# Reading a nanobody interface, substitution by substitution

The target was pyrimidine/purine nucleoside phosphorylase from *Aliivibrio fischeri*: MLTVNSYFEDKVKSIGFEQNSNAISVGVMLPGNYTFGTAAAEKMSVITGALTIKRSTDADWVTFSSGEDFSVEGNSSFEVKVEIETAYLCEYL

The starting binder was a 115-residue nanobody (VHH): QLQLVESGGGLVQAGGSMRLSCAASRNVDFVYLGWHRQAPGKQRELVAKIIIGVPTYADSVKGRFTISRDNTKNTVYLQMNSLKVEDTAVYYCAALSRDASQWYWGQGTQVTVSS

Predicted structure:
Amino acid sequence: MLTVNSYFEDKVKSIGFEQNSNAISVGVMLPGNYTFGTAAAEKMSVITGALTIKRSTDADWVTFSSGEDFSVEGNSSFEVKVEIETAYLCEYL
Amino acid sequence: QLQLVESGGGLVQAGGSMRLSCAASRNVDFVYLGWHRQAPGKQRELVAKIIIGVPTYADSVKGRFTISRDNTKNTVYLQMNSLKVEDTAVYYCAALSRDASQWYWGQGTQVTVSS
């Protein structure tokens, strides 16, 4: 079954699904600044656009563009700045 | 303010069944929905969780407990079958809201399994 999610007053939307017992979501973020909470550890992959993020352990902001990925710890949060519409893949680990 | 309210706990004999409910006060999308429990003198432990629609269970309850949700009622359930005395605990509902980057916990519901 597909799970449709909407966050931040419809500025972030995703479709979640299961693949080989793994939870995965594919989504789009509109331009804006967000703080994302995490339960499981996540691997985020940028499909098109860019995400400028800062995790609790980061010294400064880091930008990831199309084709790049980054990891986020579970039970944590990270900040995200989005300048243009950005599509992403999230794997829940 | 978002709140989680558990219900359905009580006294049950070993081998019996019980269904817990956890209702959310608002219709929001959670990245995590789960049940945790704390037995007397022990630390709180995960029982079952749903991450983006994918359920996962602790080994001690696998095959006996089932987590499910009803999006039309903002409710998550824990169906507990073949209950054992060691399942006796206070059961807490937990959720993580992506938007608020905040964990929410219910007040807990007591489940007591007698032999």

The site lay mostly on the target's strands and included the aromatic residues Tyr7, Phe36 and Tyr92, the acidic Glu18 and Glu42, and a run of small residues from Gly37 into a loop at Ala39 and Ala40. Numbering is sequential along each chain and follows no antibody scheme. Every structure and binding outcome here was computed, and nothing was measured.

## Design 1: Y32H

The binder's Tyr32, in CDR1, rested against the target's Ala39. Following Y32H, the target was predicted to be bound less well than by the parent, meaning the best design so far.

Histidine still reached Ala39. Elsewhere, binder Ile51 gained target Ala23, while binder Leu96 lost target Gly37. The smaller ring may have supported this arrangement less well, and the starting design remained the parent.

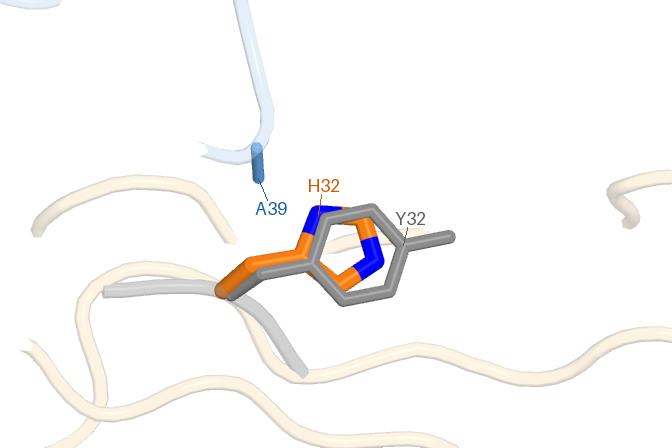
Y32H beside target Ala39, with the old side chain in gray, the new one in orange and target residues in blue. Each close-up shows one of several predicted models, with close polar atoms joined by dashes; the text goes by what most predictions agree on, which may be fewer bonds.

## Design 2: R98W

Arg98, in CDR3, lay against the target's Tyr7 and Phe36, hydrogen-bonded to the Gly37 backbone and formed a salt bridge with Glu42. With R98W in place, the modelled binder appeared to underperform the parent by a wide margin.

No reliable pose emerged, so there were no new contacts to interpret. The bulky, rigid indole may have been hard to accommodate.

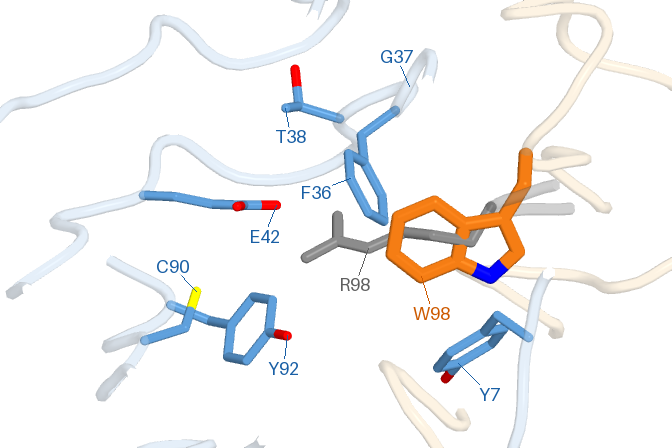
R98W among target Tyr7, Phe36, Gly37 and Glu42.

## Design 3: W103R

Trp103, in CDR3, touched the target's Ala39 and hydrogen-bonded to its Asn75. For W103R, predicted binding was about unchanged relative to the parent.

Arginine kept both interactions, plausibly because it also combines a broad surface with hydrogen-bond donors. A bond to target Gly37 shifted from binder Ser101 to Ala100. The substitution was not carried forward.

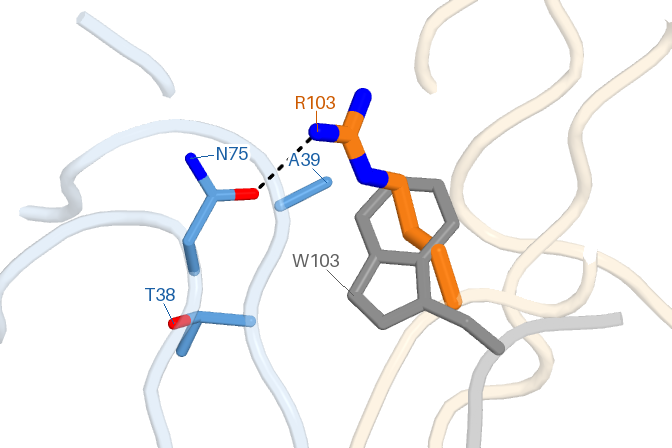
W103R with target Thr38, Ala39 and Asn75.

## Design 4: D29N and I52N

Asp29, in CDR1, contacted the target's Asn5 and Tyr7 and bonded to its Ser6 backbone. Ile52, in CDR2, sat against target Gly16 and Tyr92. Following both substitutions, the target was expected to be bound more weakly than by the parent.

Asn29 lost the backbone bond. Asn52 kept Tyr92 but exchanged Gly16 for hydrogen bonds to target Asn5 and the Ile24 backbone. Such bonds may not repay the cost of stripping water from an amide, though either substitution could have been responsible.

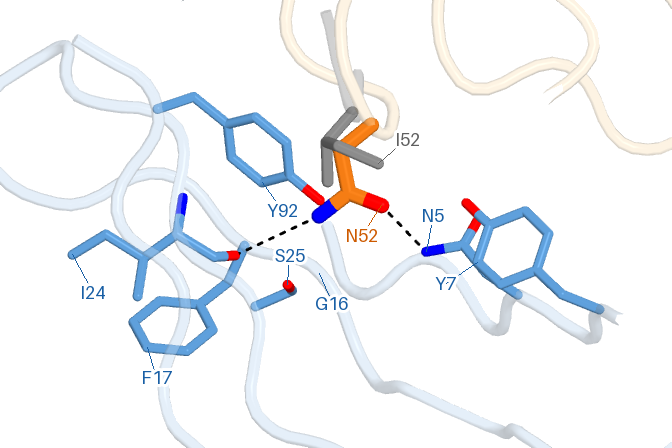
I52N near target Asn5, Gly16, Ile24 and Tyr92.

## Design 5: S101D

Ser101, in CDR3, hydrogen-bonded to the backbone of target Gly37. With S101D in place, the binder appeared roughly to match the parent in the prediction.

Aspartate made no lasting contact with the target, suggesting that the serine's bond contributed little. The parent was retained.

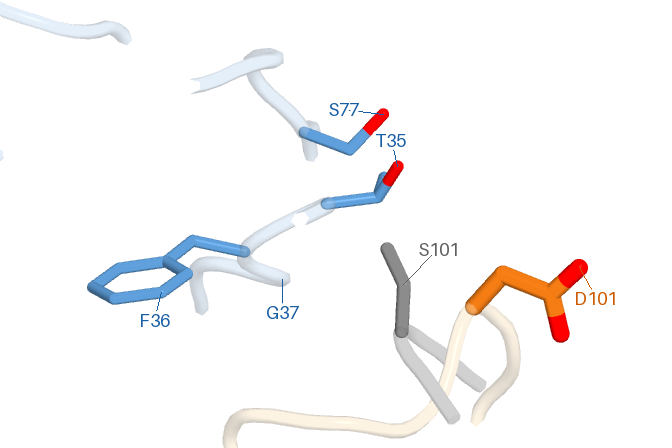
S101D near target Thr35, Phe36, Gly37 and Ser77.

## Design 6: V31I and L96F

Val31, in CDR1, touched target Tyr92, while Leu96, in CDR3, covered target Gly37, Thr38 and Ala39. For this pair, computed binding improved relative to the parent, and design 6 took its place.

Ile31 now met target Tyr7, and Phe96 covered the same stretch as leucine had. A flat ring may fit more closely over small residues whose backbone is exposed, but this design could not separate the two contributions.

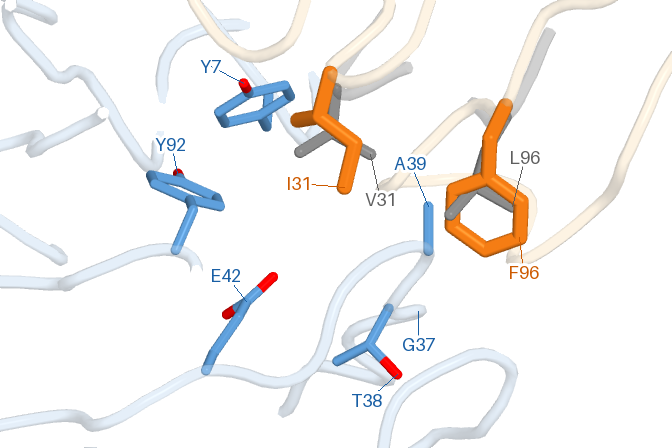
V31I and L96F with target Tyr7, Gly37, Thr38, Ala39 and Tyr92.

## Design 7: R98L

In the new parent, Arg98 engaged the target's Tyr7, Phe36, Gly37 and Glu42, and also hydrogen-bonded to Tyr92. Following R98L, the target was predicted to be bound far worse than by the parent.

The binder could not be placed with confidence. Leucine lacks arginine's polar tip, on which this particular parent may have depended.

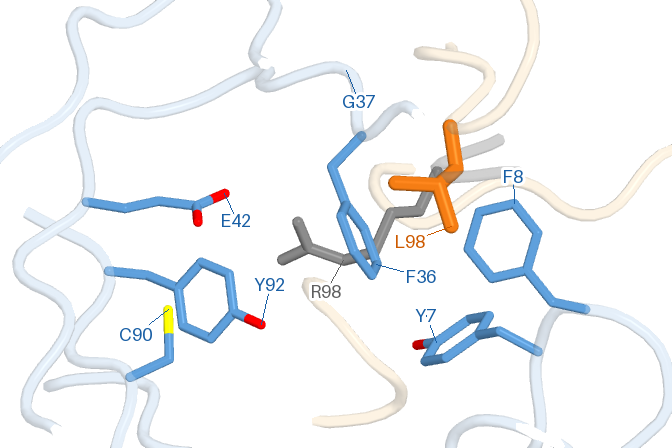
R98L among target Tyr7, Phe36, Glu42 and Tyr92.

## Design 8: R98P

Proline replaced the same arginine, whose interactions included a backbone-to-backbone hydrogen bond with target Gly37. With R98P in place, the modelled binder appeared about level with the parent, which was kept.

Pro98 preserved that bond and the contact with target Tyr7. The salt bridge disappeared, but binder Tyr32 now hydrogen-bonded to Glu42 as CDR1's contacts shifted, possibly compensating.

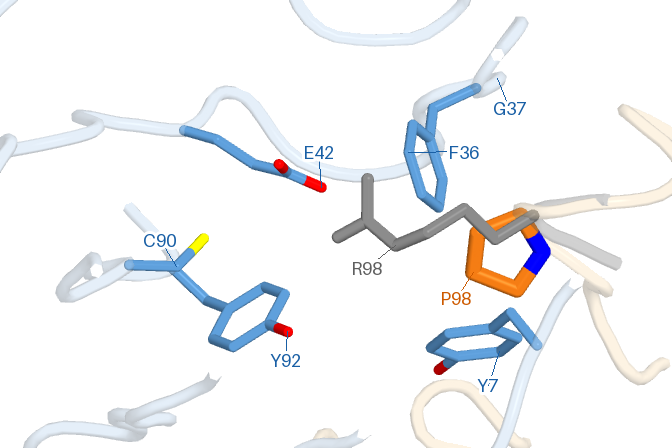
R98P with target Tyr7, Phe36, Gly37 and Glu42.

## Design 9: G53A

Gly53, in CDR2, only grazed the target's Thr3. For G53A, predicted binding was stronger than the parent's, and the substitution was carried forward.

Ala53 merely brushed target Met1 and Glu18, which hardly explains the gain. Binder Ile31 lost target Tyr7, while binder Asp29 exchanged contacts, meeting target Thr3 and hydrogen-bonding to Val4 and Asn5. Alanine is less flexible than glycine and may have steadied the loop.

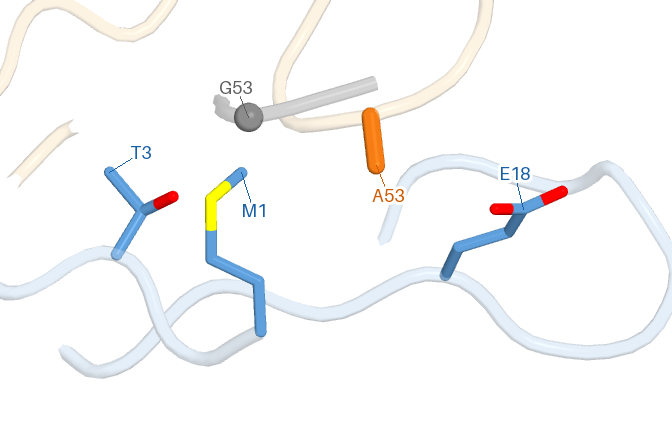
G53A near target Met1, Thr3 and Glu18.

## Design 10: R98Y

Arg98 still contacted the target's Tyr7, Phe36, Gly37 and Glu42. Following R98Y, the target was expected to be bound about as well as by the parent, and arginine stayed.

Tyrosine lay against target Tyr7 and Tyr92 and kept the backbone bond to Gly37. Aromatic packing perhaps offset the missing salt bridge.

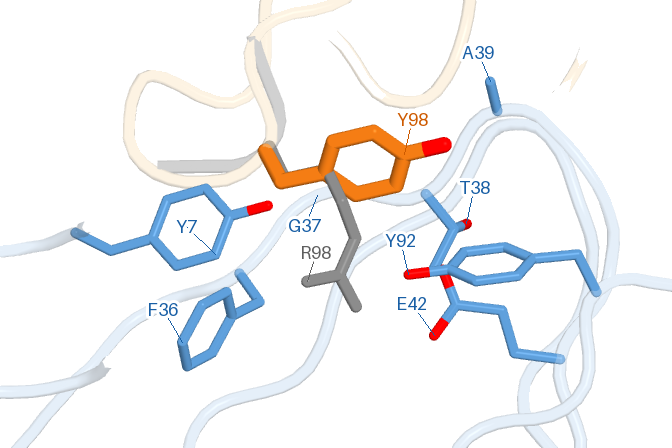
R98Y among target Tyr7, Gly37, Glu42 and Tyr92.

## Design 11: D29E

Binder Asp29 touched target Thr3 and Val4, bonded to the Val4 backbone and used its own backbone to bond to Asn5. With D29E in place, the binder appeared to match the parent in the model.

Glutamate lost the packing against Val4 but kept both bonds, suggesting room for either acid. It was not adopted.

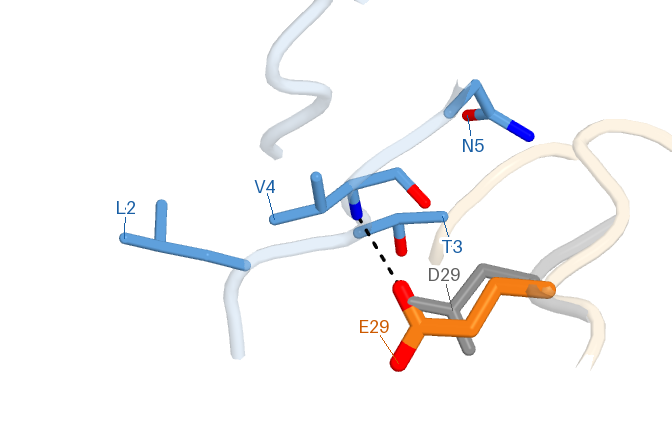
D29E beside target Leu2, Thr3, Val4 and Asn5.

## Design 12: I31V and S101A

Binder Ile31 contacted target Asn5 and Tyr92, and Ser101 bonded to the target's Gly37 backbone. For these substitutions, computed binding was essentially unchanged, and the parent stood.

Val31 kept only Tyr92, and Ala101 scarcely reached Gly37. Neither the extra carbon nor the hydroxyl seemed essential, which hints, without proving, that Phe96 mattered more in design 6.

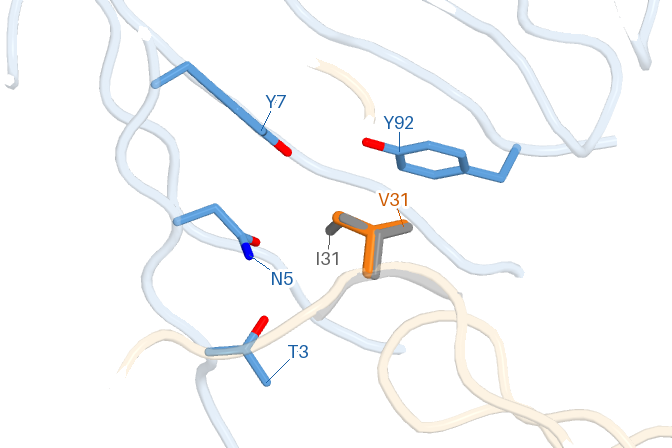
I31V with target Thr3, Asn5, Tyr7 and Tyr92.

## Design 13: Y32H

Binder Tyr32 by now touched the target's Ala39, Ala40 and Tyr92 and hydrogen-bonded to Glu42. Following Y32H, the target was predicted to be bound better than by the parent, making this design the new parent.

His32 kept the packing without the Glu42 bond. The same substitution had ranked worse in design 1, where this position reached only Ala39. The intervening changes may have created a closer fit that suited a smaller ring.

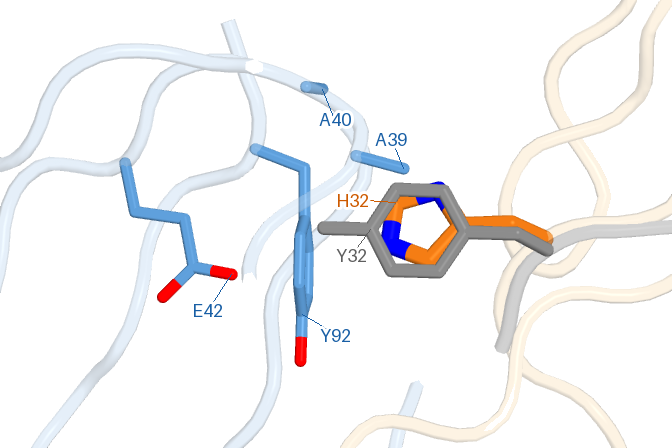
Y32H with target Ala39, Ala40, Glu42 and Tyr92.

## Design 14: I52E and R98S

Binder Ile52 nestled among target Gly16, Phe17, Ala23, Ile24 and Tyr92, while Arg98 held target Tyr7, Phe36, Gly37 and Glu42. With both substitutions in place, the modelled binder fell far short of the parent.

Glu52 bonded to target Thr3 but lost Phe17 and Ile24, and Ser98 kept only the backbone bond. Binder Asp29 also lost contacts. A charge in a nonpolar patch and reduced packing at position 98 could each have contributed.

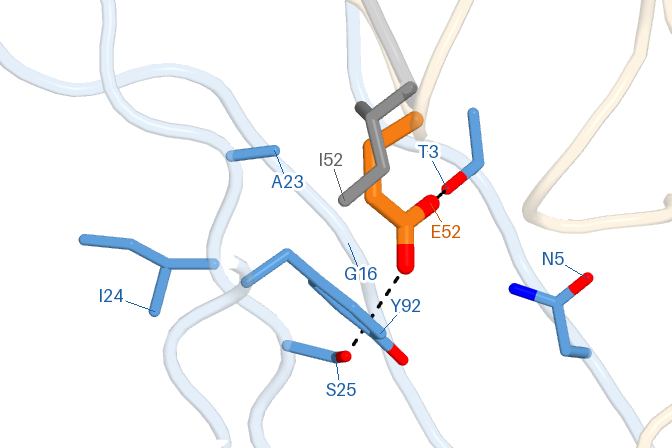
I52E among target Thr3, Gly16, Ala23, Ile24 and Tyr92.

## Design 15: R98L

Leucine again replaced Arg98, which bridged to target Glu42 and touched Tyr7, Phe36 and Gly37. For R98L, predicted binding was about unchanged relative to the parent, which was retained.

Leu98 kept Tyr7 and the Gly37 backbone bond. Unlike the parent of design 7, this one carried Ala53 and His32, which together may have made the interface less reliant on arginine.

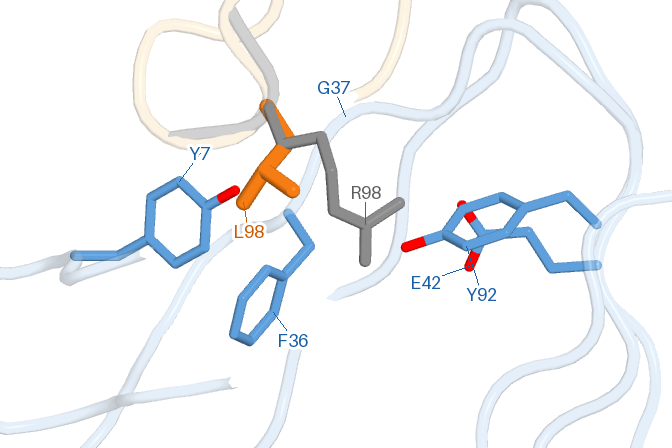
R98L beside target Tyr7, Phe36, Gly37 and Glu42.

## Design 16: D29G and F96L

Binder Asp29 engaged target Thr3, Val4 and Asn5, and Phe96 covered target Gly37 through Ala39. Following D29G and F96L, the target was expected to be bound much more weakly than by the parent.

Gly29 lost the hydrogen bonds and made only glancing contact, while Leu96 no longer reached Gly37. Loosening two separate patches probably caused the drop, though their shares were unknown.

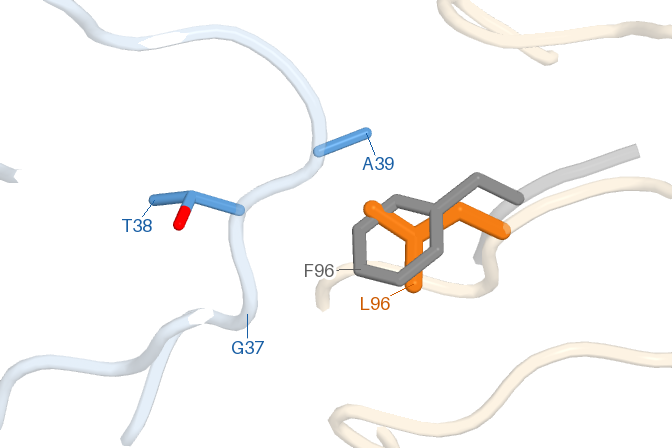
F96L over target Gly37, Thr38 and Ala39.

## Design 17: H32M

Binder His32 sat against target Ala39, Ala40 and Tyr92. With H32M in place, the binder appeared to underperform the parent in the prediction.

Methionine kept the alanines but lost Tyr92, and the contact with target Met1 passed from binder Arg69 to Asn71. A flexible chain may fill this space less well than a compact ring.

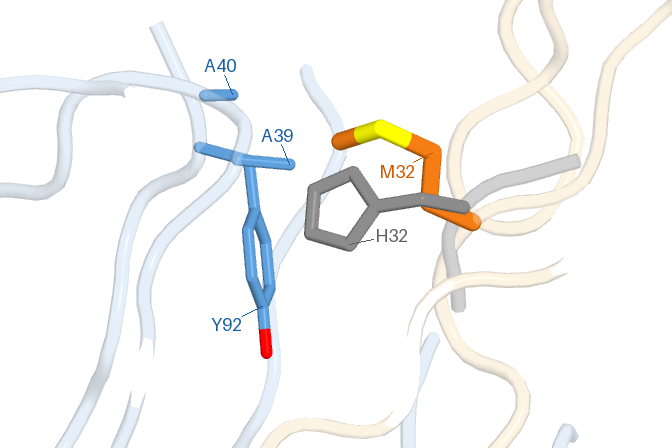
H32M with target Ala39, Ala40 and Tyr92.

## Design 18: H32Y and S101Y

Tyrosines replaced His32, which touched target Ala39, Ala40 and Tyr92, and Ser101, which bonded to target Gly37. For this pair, computed binding weakened relative to the parent.

Tyr32 regained the bond to target Glu42, and Tyr101 lay against target Gly37, Ser76 and Ser77, so added contacts did not ensure a better rank. Reversing design 13 probably accounted for some of the loss, while the effect of Tyr101 remained unresolved.

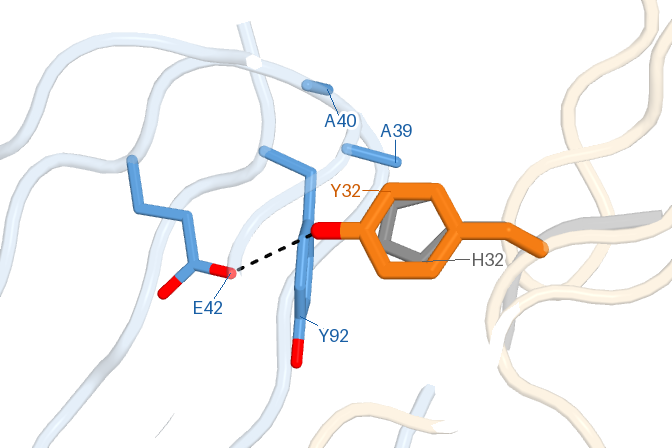
H32Y beside target Ala39, Ala40, Glu42 and Tyr92.

## What this target wants from a binder

Design 13 was the best overall, carrying V31I, Y32H, G53A and L96F. It was predicted to bind far better than the start, with a confidently modelled interface.

Its sequence was: QLQLVESGGGLVQAGGSMRLSCAASRNVDFIHLGWHRQAPGKQRELVAKIIIAVPTYADSVKGRFTISRDNTKNTVYLQMNSLKVEDTAVYYCAAFSRDASQWYWGQGTQVTVSS

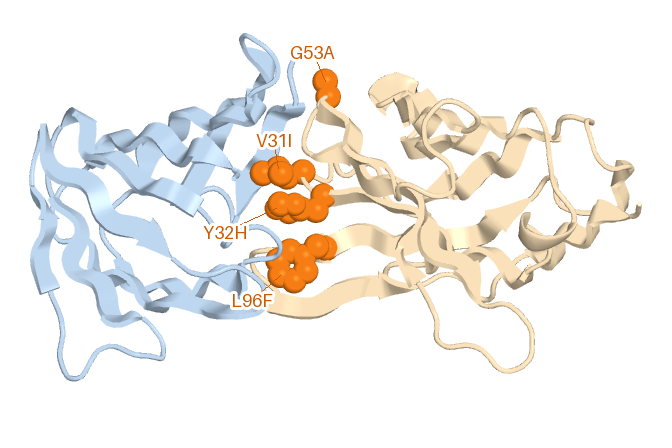
The final complex, with the target in pale blue, the binder in pale orange and side chains that differ from the start as orange spheres.

The predictions favor close packing across all three binder loops. In CDR2, they favor nonpolar residues at 51, 52 and 54 around the target's Ala23 and Tyr92, with alanine over glycine at 53. In CDR1, they favor either acid at 29 for the target's N-terminal strand, isoleucine or valine at 31, and histidine at 32 once the other substitutions are present.

In CDR3, they favor phenylalanine at 96 over the target's Gly37 to Ala39, although it was never varied alone. Arginine is the safest choice at 98: every tolerated replacement kept both target Tyr7 and the Gly37 backbone bond, but tolerance depended on the parent. Position 101 accepted aspartate or alanine, and 103 accepted arginine.

The predictions argue against tryptophan at 98 and methionine at 32. Less directly, through paired substitutions, they also discourage polar residues at 52, serine at 98 and removal of the acid at 29.